User: A phenylalanine juts from a helix beside an open strand edge on this bacterial acyl-CoA thioesterase. I have a 65-residue minibinder for that site.

Target: MSKPIEVPPIEVPDAPYPAPYVHDRKVRFGHSDAARIAYTIRLFDYAMEAIEGWFEEVLGNSWYDLNTVHGVGSPFVHGDLDIQAPLRPGEGVAVTVLVEETGRSTVRFRVTGVRGDGVPSFAGAWVCSFIDTASMRSIPIPEPLAHRIAEYRRRCAEANSGAANNRTL

Starting binder: SIFRAKLSLTADPDNGLLKVEFSFDDDDKPEVVVFDMKDIDNMDDFEFYVGGYKFDLKANFFFFI

Co-folded model of the target and the binder:
Amino acid sequence: MSKPIEVPPIEVPDAPYPAPYVHDRKVRFGHSDAARIAYTIRLFDYAMEAIEGWFEEVLGNSWYDLNTVHGVGSPFVHGDLDIQAPLRPGEGVAVTVLVEETGRSTVRFRVTGVRGDGVPSFAGAWVCSFIDTASMRSIPIPEPLAHRIAEYRRRCAEANSGAANNRTL
Amino acid sequence: SIFRAKLSLTADPDNGLLKVEFSFDDDDKPEVVVFDMKDIDNMDDFEFYVGGYKFDLKANFFFFI
């Protein structure tokens, strides 16, 4: 009756992906929001959404599938935001997700939100730690993901260098 | 003009702690609160207070104890 279920290996699709990844979000704040608290935590939600989208679009693996199919979790162990300008309901914000560092089991992200009018709104550092969901112990970043992350970092660095070269002095 | 806020959550899974730091406006000193993760139920929402402000966060994304 009890049959072992093999955990399928994580695969990264051989398909184009964005570098840098930008998550577009429209502010949906359905009540009068002079309350700074509700506003601040909503920006945390936007940062987490952007990183979730990054997993899907860059790594080709959703949090749900990593957890339920592959037995791999990646909970956050740190998240911060420095909020410099407000967002209003109905405004668009572009949230860019960069990878600053990787450790044995960790990925450190840099998230930045920019309003549709070009005004920087927020920036912060976010760290996830890869775990085995059965044991809840940290594990090394799964190798297919680690390779894609390294590639993403190179492509983001190249894109930034190209933008800087286009600005002649 | 001078709207500034900083919010930081840091998990310390070895000690089962969640540290929250909050500051608002340029002159604010950071408020720091430390929670024992055992006191946080396995809920979708985690409500907490720091700096006299109430926050409410989806806990599932932050904890892996």

How do they meet?

Expert: That phenylalanine is the target's F44. The binder's first strand pairs with the target's edge at V77, G79, L81 and I83, laying L7 and L9 against F44. Binder F55 covers target I37, T40 and I41, while binder F61 and F62 sit around target F76. All structures and effects here come from computational prediction of the interface, not from measurement.

User: With the start as the incumbent, what does K54->F do?

Expert: Binder K54 only grazes target I37. Predicted binding is about the same, so the incumbent stays. The ring also just grazes I37, probably adding little buried surface, though binder I65 gains contact with target F76.

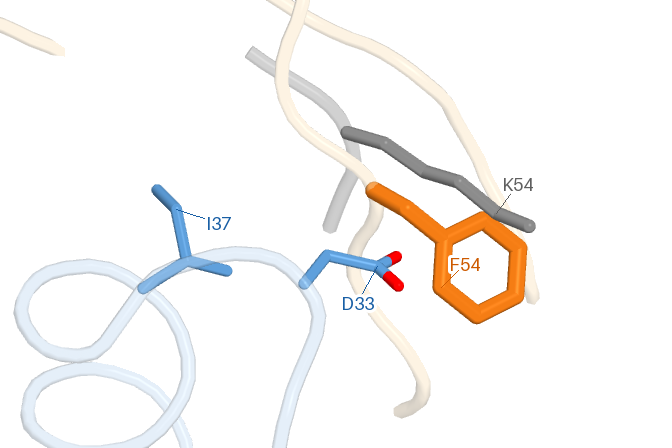
K54->F near target D33 and I37, with the old side chain gray, the new one orange and target residues blue. Only one of the repeated predictions is pictured each time, with dashes for its possible hydrogen bonds; the text counts only contacts that most of the models share.

User: And F64->T?

Expert: Binder F64, in a loop, brushes target P75. The design is predicted to bind about as tightly and is not kept. Threonine skims target N67, P75 and I131, suggesting the ring contributes little at this stage.

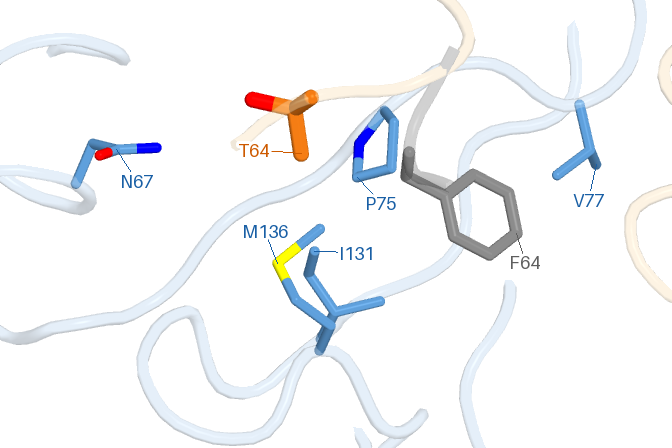
F64->T with target N67, P75, V77, I131 and M136.

User: What about F55->I/F64->L?

Expert: Binder F55 covers target I37, T40 and I41, and F64 brushes P75. Again the prediction is essentially level, and the incumbent stands. In a different pose, I55 keeps only target I41 while L64 rests on P75 and M136, so loss and gain may cancel.

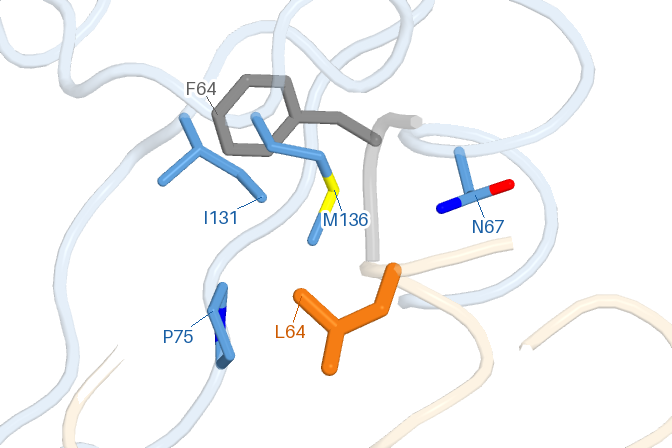
F64->L with target N67, P75, I131 and M136, the old binder overlaid on the new pose.

User: What happens with F61->K?

Expert: Binder F61, in the helix, lies against target M48 and W63 and makes a backbone hydrogen bond with F76. Lysine is predicted to bind more tightly, giving a new incumbent. It keeps those contacts, plausibly through its long hydrocarbon stem. Binder D56 gains a salt bridge and a backbone hydrogen bond to target R42, and binder F64 reaches target M136, so the benefit may be indirect.

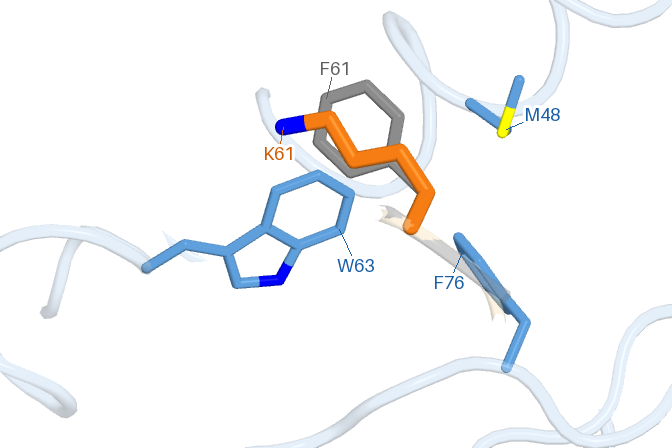
F61->K with target M48, W63 and F76.

User: Does K54->F behave differently on this incumbent?

Expert: Binder K54 still just grazes target I37. This time the design is predicted to bind more weakly and is dropped. The ring gains nothing, and binder D56 loses both links to target R42. The earlier incumbent lacked those links, which may explain the difference.

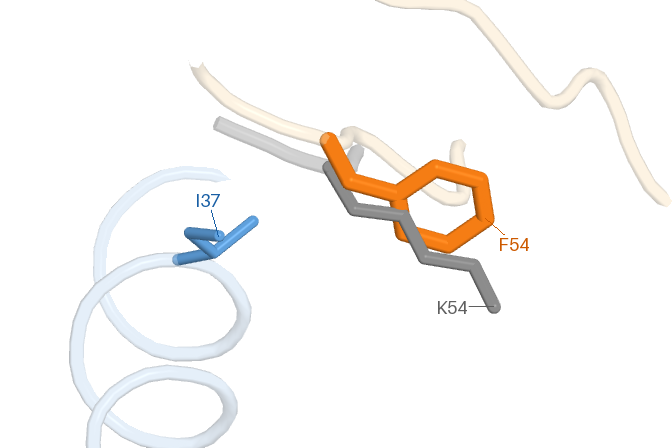
K54->F beside target I37.

User: How does L7->R/L9->Q fare?

Expert: Both binder leucines lie on target F44, with L7 also touching T40, and their backbones pair with L81 and G79. The design is predicted to bind far more weakly and is discarded. No reliable pose emerges, probably because charged and polar groups make a poor cover for an aromatic ring.

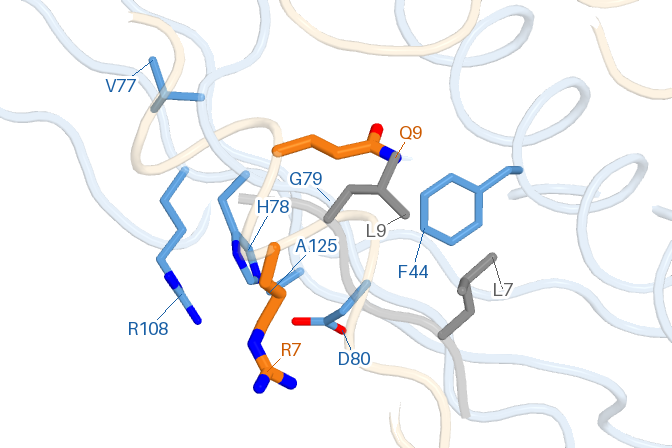
L7->R/L9->Q overlaid on the earlier pose, with target F44, V77 to D80, R108 and A125.

User: Take R4->L/S8->Y/K54->M/F64->V.

Expert: Binder R4 forms a salt bridge with target D82 and touches Q84. S8 and K54 make only glancing contact, and F64 rests on target P75 and M136. Together the changes are predicted to bind more weakly, leaving the incumbent in place. The pose differs: L4 meets target L81 and D82, Y8 meets H78, and M54 and V64 hold nothing steadily. The lost salt bridge may matter, but it is not isolated.

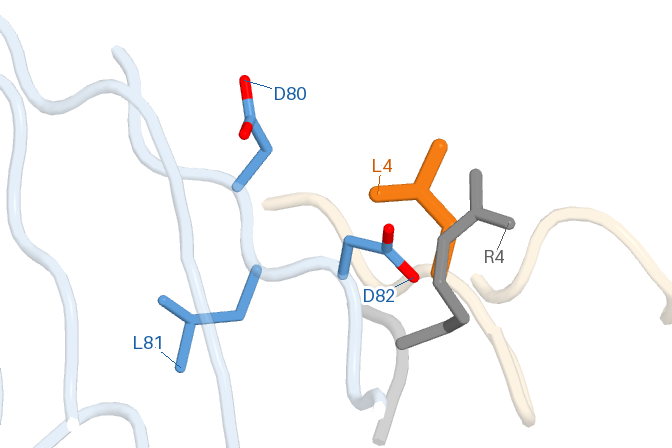
R4->L with target D80, L81 and D82, the old binder overlaid on the new pose.

User: And F3->V/L7->Y/L9->H/F22->M?

Expert: Binder F3 contacts target R36, I83, A85 and P86, the leucines cover F44, and binder F22 touches target I37. This design is predicted to bind much more weakly and is set aside. It has no dependable pose. Bulky, partly polar rings may fit poorly over F44, though the other changes could share the blame.

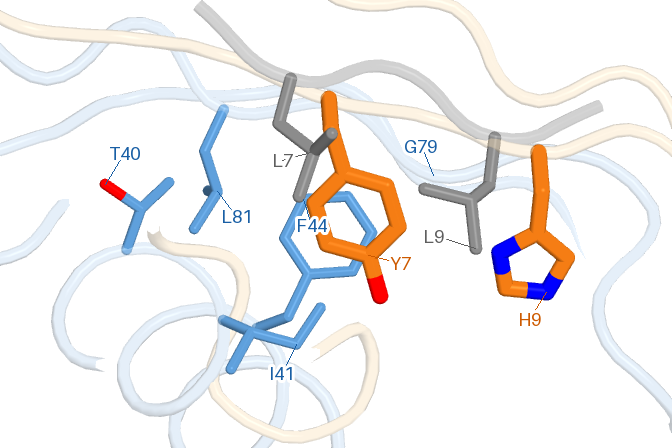
L9->H and L7->Y overlaid on the earlier pose, with target T40, I41, F44, G79 and L81.

User: What of F62->L/F63->A?

Expert: Binder F62 nestles against target F76, H78 and W126, while binder F63 skims P75 and M136. The pair is predicted to bind more weakly, so the incumbent holds. The pose shifts, L62 has no lasting contact, and binder D56 loses target R42, although A63 makes a backbone hydrogen bond with target F76. That aromatic cluster may prefer a ring.

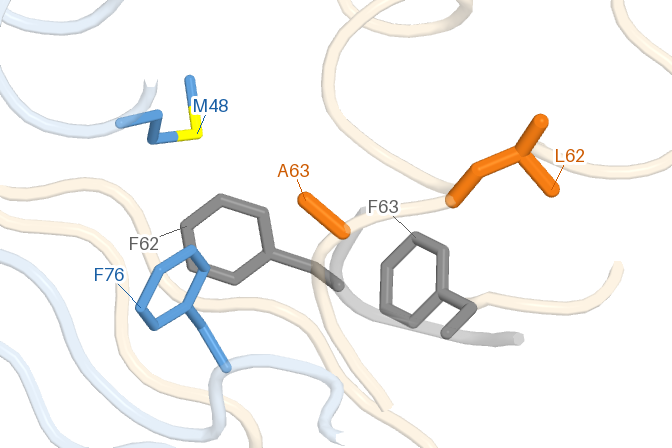
F62->L/F63->A with target M48 and F76, the old binder overlaid on the new pose.

User: Suppose we make R4->H/D56->I.

Expert: Binder R4 and D56 form salt bridges with target D82 and R42, respectively. Their replacements are predicted to bind more weakly and are not adopted. H4 manages a hydrogen bond to D82, I56 merely brushes target I41, and packing on target I37 and T40 thins. Losing the charge pairs is a likely cause.

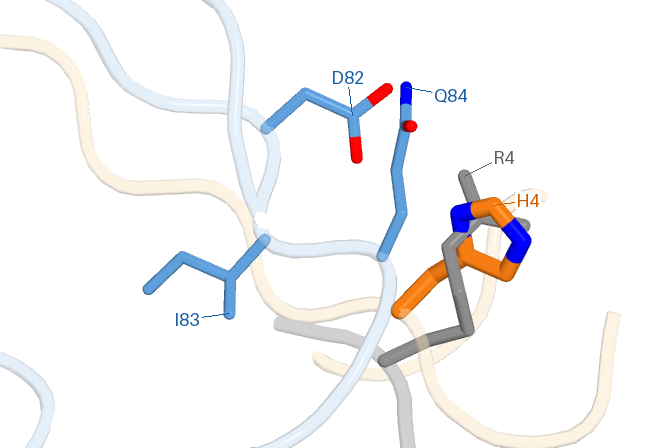
R4->H with target D82, I83 and Q84.

User: How about S1->N/F63->V?

Expert: Binder S1 has no stable contact, and F63 skims target P75 and M136. The incumbent stays, as this design is predicted to bind more weakly. N1 remains free and V63 only skims the target, but binder D56 again loses target R42. The local contacts don't explain that loss.

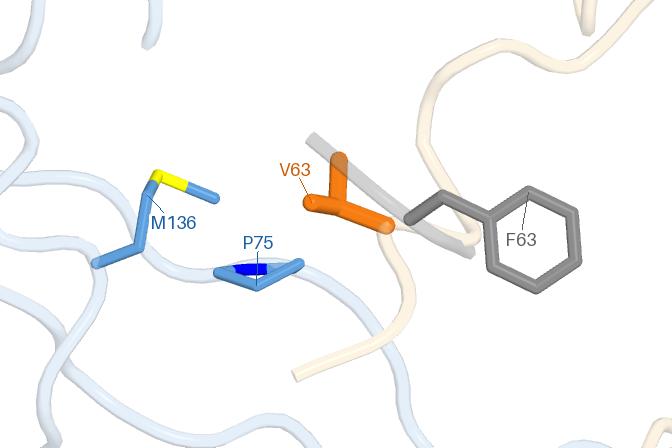
F63->V with target P75 and M136.

User: What does I65->N do?

Expert: Binder I65, the terminal residue, makes a backbone hydrogen bond to target N67. With asparagine the binder is predicted to bind more tightly, and it becomes the incumbent. N65 settles against target W63 and P75 and pairs backbones with S74. That anchoring apparently outweighs losing the backbone bond from binder D56 to target R42.

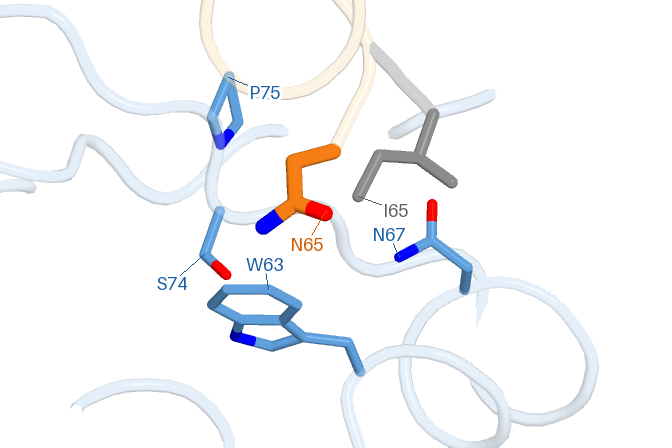
I65->N with target W63, N67, S74 and P75.

User: And F63->Y?

Expert: Binder F63 still only skims target P75 and M136. Predicted binding hardly moves, and the change is not kept. Tyrosine contacts target P75, V77, S129, I131 and M136 and hydrogen-bonds to the backbones of F76 and M136. However, binder K61 loses packing on target F76 and binder F62 on H78, perhaps offsetting the gains.

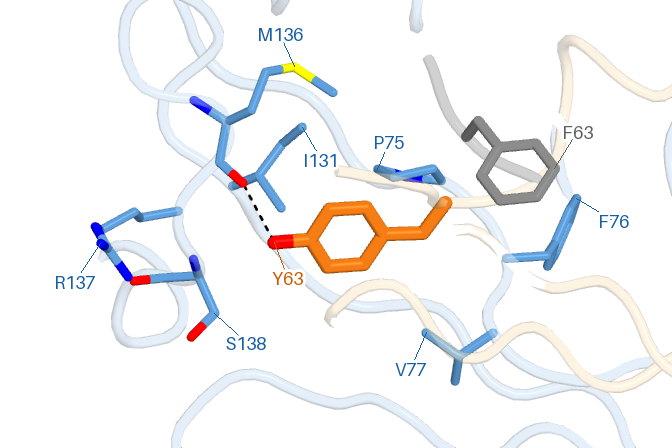
F63->Y with target P75, F76, V77, I131, M136, R137 and S138.

User: What about F3->H/F22->G?

Expert: Binder F3 now leans on target R36 and I83, and F22 on I37. The design is predicted to bind more tightly and takes over as incumbent. H3 only brushes target I83 and Q84, and G22 holds nothing. Binder F24 leaves target R36, but binder F55 and L57 reach F44 and S8 meets D80, so a slight resettling may be responsible.

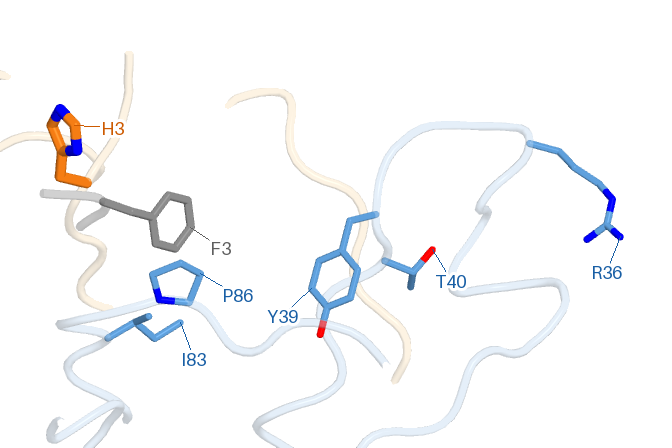
F3->H with target R36, Y39, T40, I83 and P86.

User: Then H3->F/A5->Q/L9->V/G22->F?

Expert: Binder H3 brushes target I83 and Q84, A5 touches and pairs with I83, L9 covers F44, and G22 is free. This combination is predicted to bind more tightly still, making it the incumbent. Q5 adds a hydrogen bond to target T40, V9 keeps F44, and both preserve the strand pairing. F3 rests on target A85 and P86, while F22 grazes I37. Binder R4 and K58 gain salt bridges to target D82 and D45, although the extra F44 packing goes. Since both phenylalanines return, Q5 or V9 probably helps, but neither is tested alone.

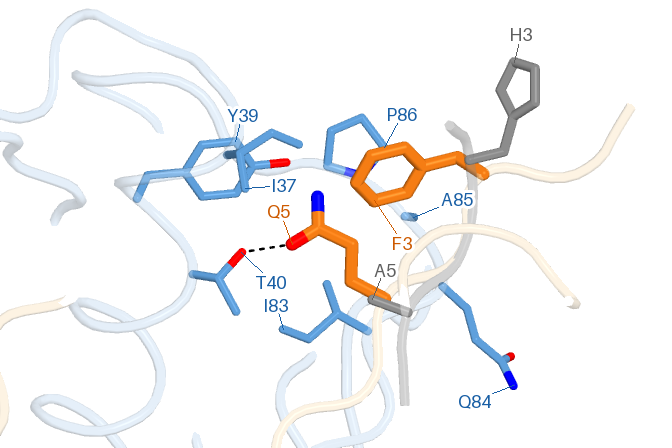
A5->Q and H3->F with target I37, Y39, T40 and I83 to P86.

User: How does K54->F/F55->V/K61->Y/N65->T come out?

Expert: Binder K54 grazes target A38, F55 touches I41, K61 lies on M48, W63 and F76, and N65 holds W63, P75 and S74. The design is predicted to bind far more weakly and is rejected. Yet Y61 keeps the same partners, V55 touches target I37 and I41, and T65 hydrogen-bonds to S74, though it loses P75. These contacts don't explain so large a drop, but it does undo both K61 and N65.

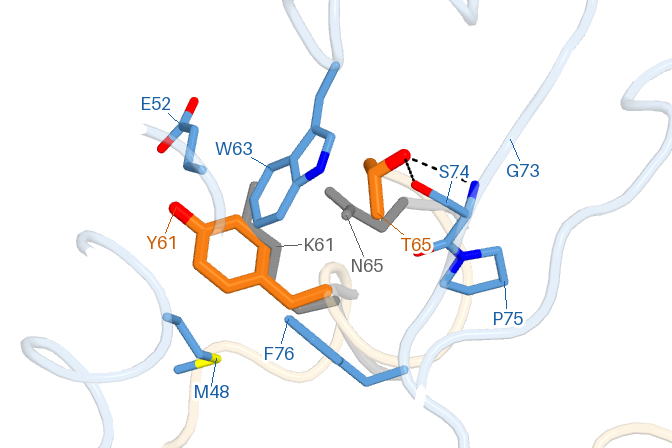
K61->Y and N65->T with target M48, E52, W63 and G73 to F76.

User: And L7->M/A11->V?

Expert: Binder L7 covers target T40 and F44, and A11 touches and pairs with V77. These changes are predicted to bind more weakly, so the incumbent remains. Both keep their contacts, and M7 adds target I41, but binder N65 loses S74 and P75 and binder F62 loses H78. The altered strand packing may nudge the binder's far end out of place.

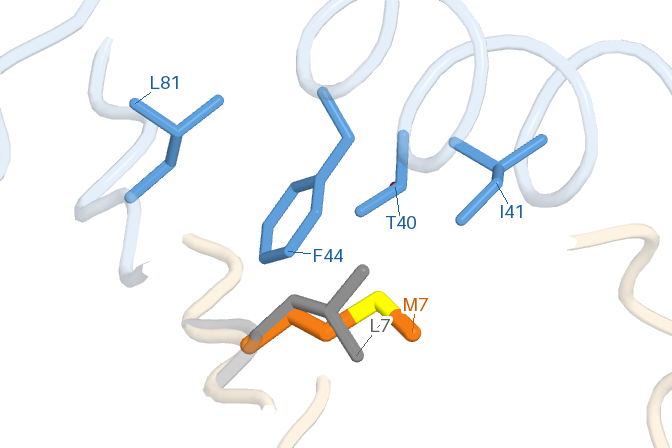
L7->M with target T40, I41, F44 and L81.

User: What happens with K6->L/F55->A/F62->E/F63->I?

Expert: Binder K6 lies on target D82, F55 on I41, and F62 on F76 and H78, while F63 skims P75 and M136. The result is predicted to bind much more weakly and is not carried forward. No trustworthy pose appears. Putting a carboxylate against F76 while removing cover from I41 is plausibly costly, though the changes cannot be separated.

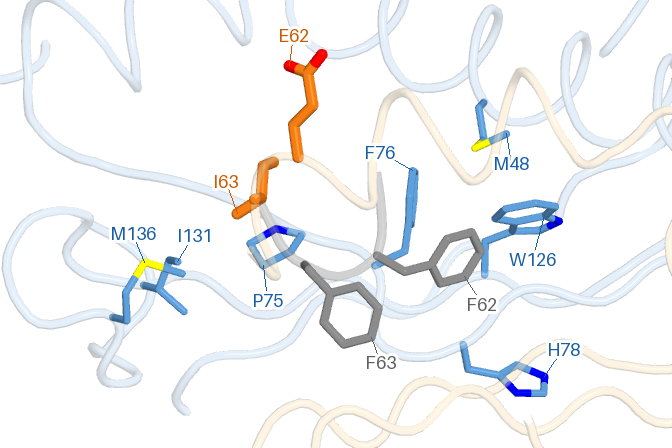
F62->E and F63->I overlaid on the earlier pose, with target M48, P75, F76, H78, W126, I131 and M136.

User: Which design is best overall?

Expert: The one carrying A5->Q/L9->V/F61->K/I65->N, which is predicted to bind far more tightly than the start, with a confidently modelled interface.

Final binder: SIFRQKLSVTADPDNGLLKVEFSFDDDDKPEVVVFDMKDIDNMDDFEFYVGGYKFDLKANKFFFN

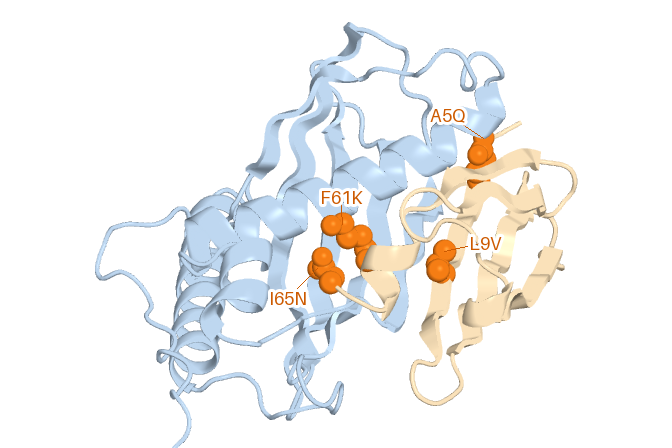
The final complex, with the target pale blue, the binder pale orange and side chains that differ from the start as orange spheres.

User: So what does this target want from a binder?

Expert: The predictions favor a strand paired along target V77 to I83, with aliphatic side chains over F44: leucine at binder position 7 and leucine or valine at 9. Glutamine at 5 can reach target T40, and a hydrophobic residue at 55 covers I41.

At the binder's far end, they favor lysine at 61 across target M48 and W63, phenylalanine at 62 against F76 and H78, and asparagine at 65 beside S74 and P75. Of these, the gains at 61 and 65 are shown by single changes. Around the rim, binder R4, D56 and K58 complement target D82, R42 and D45.

They argue against polar or charged groups over F44, removing the ring at 62, and giving up the charge pairs, though that evidence comes from combined changes. Phenylalanine at 54 brings no predicted benefit, and extra contacts at one position can cost contacts elsewhere.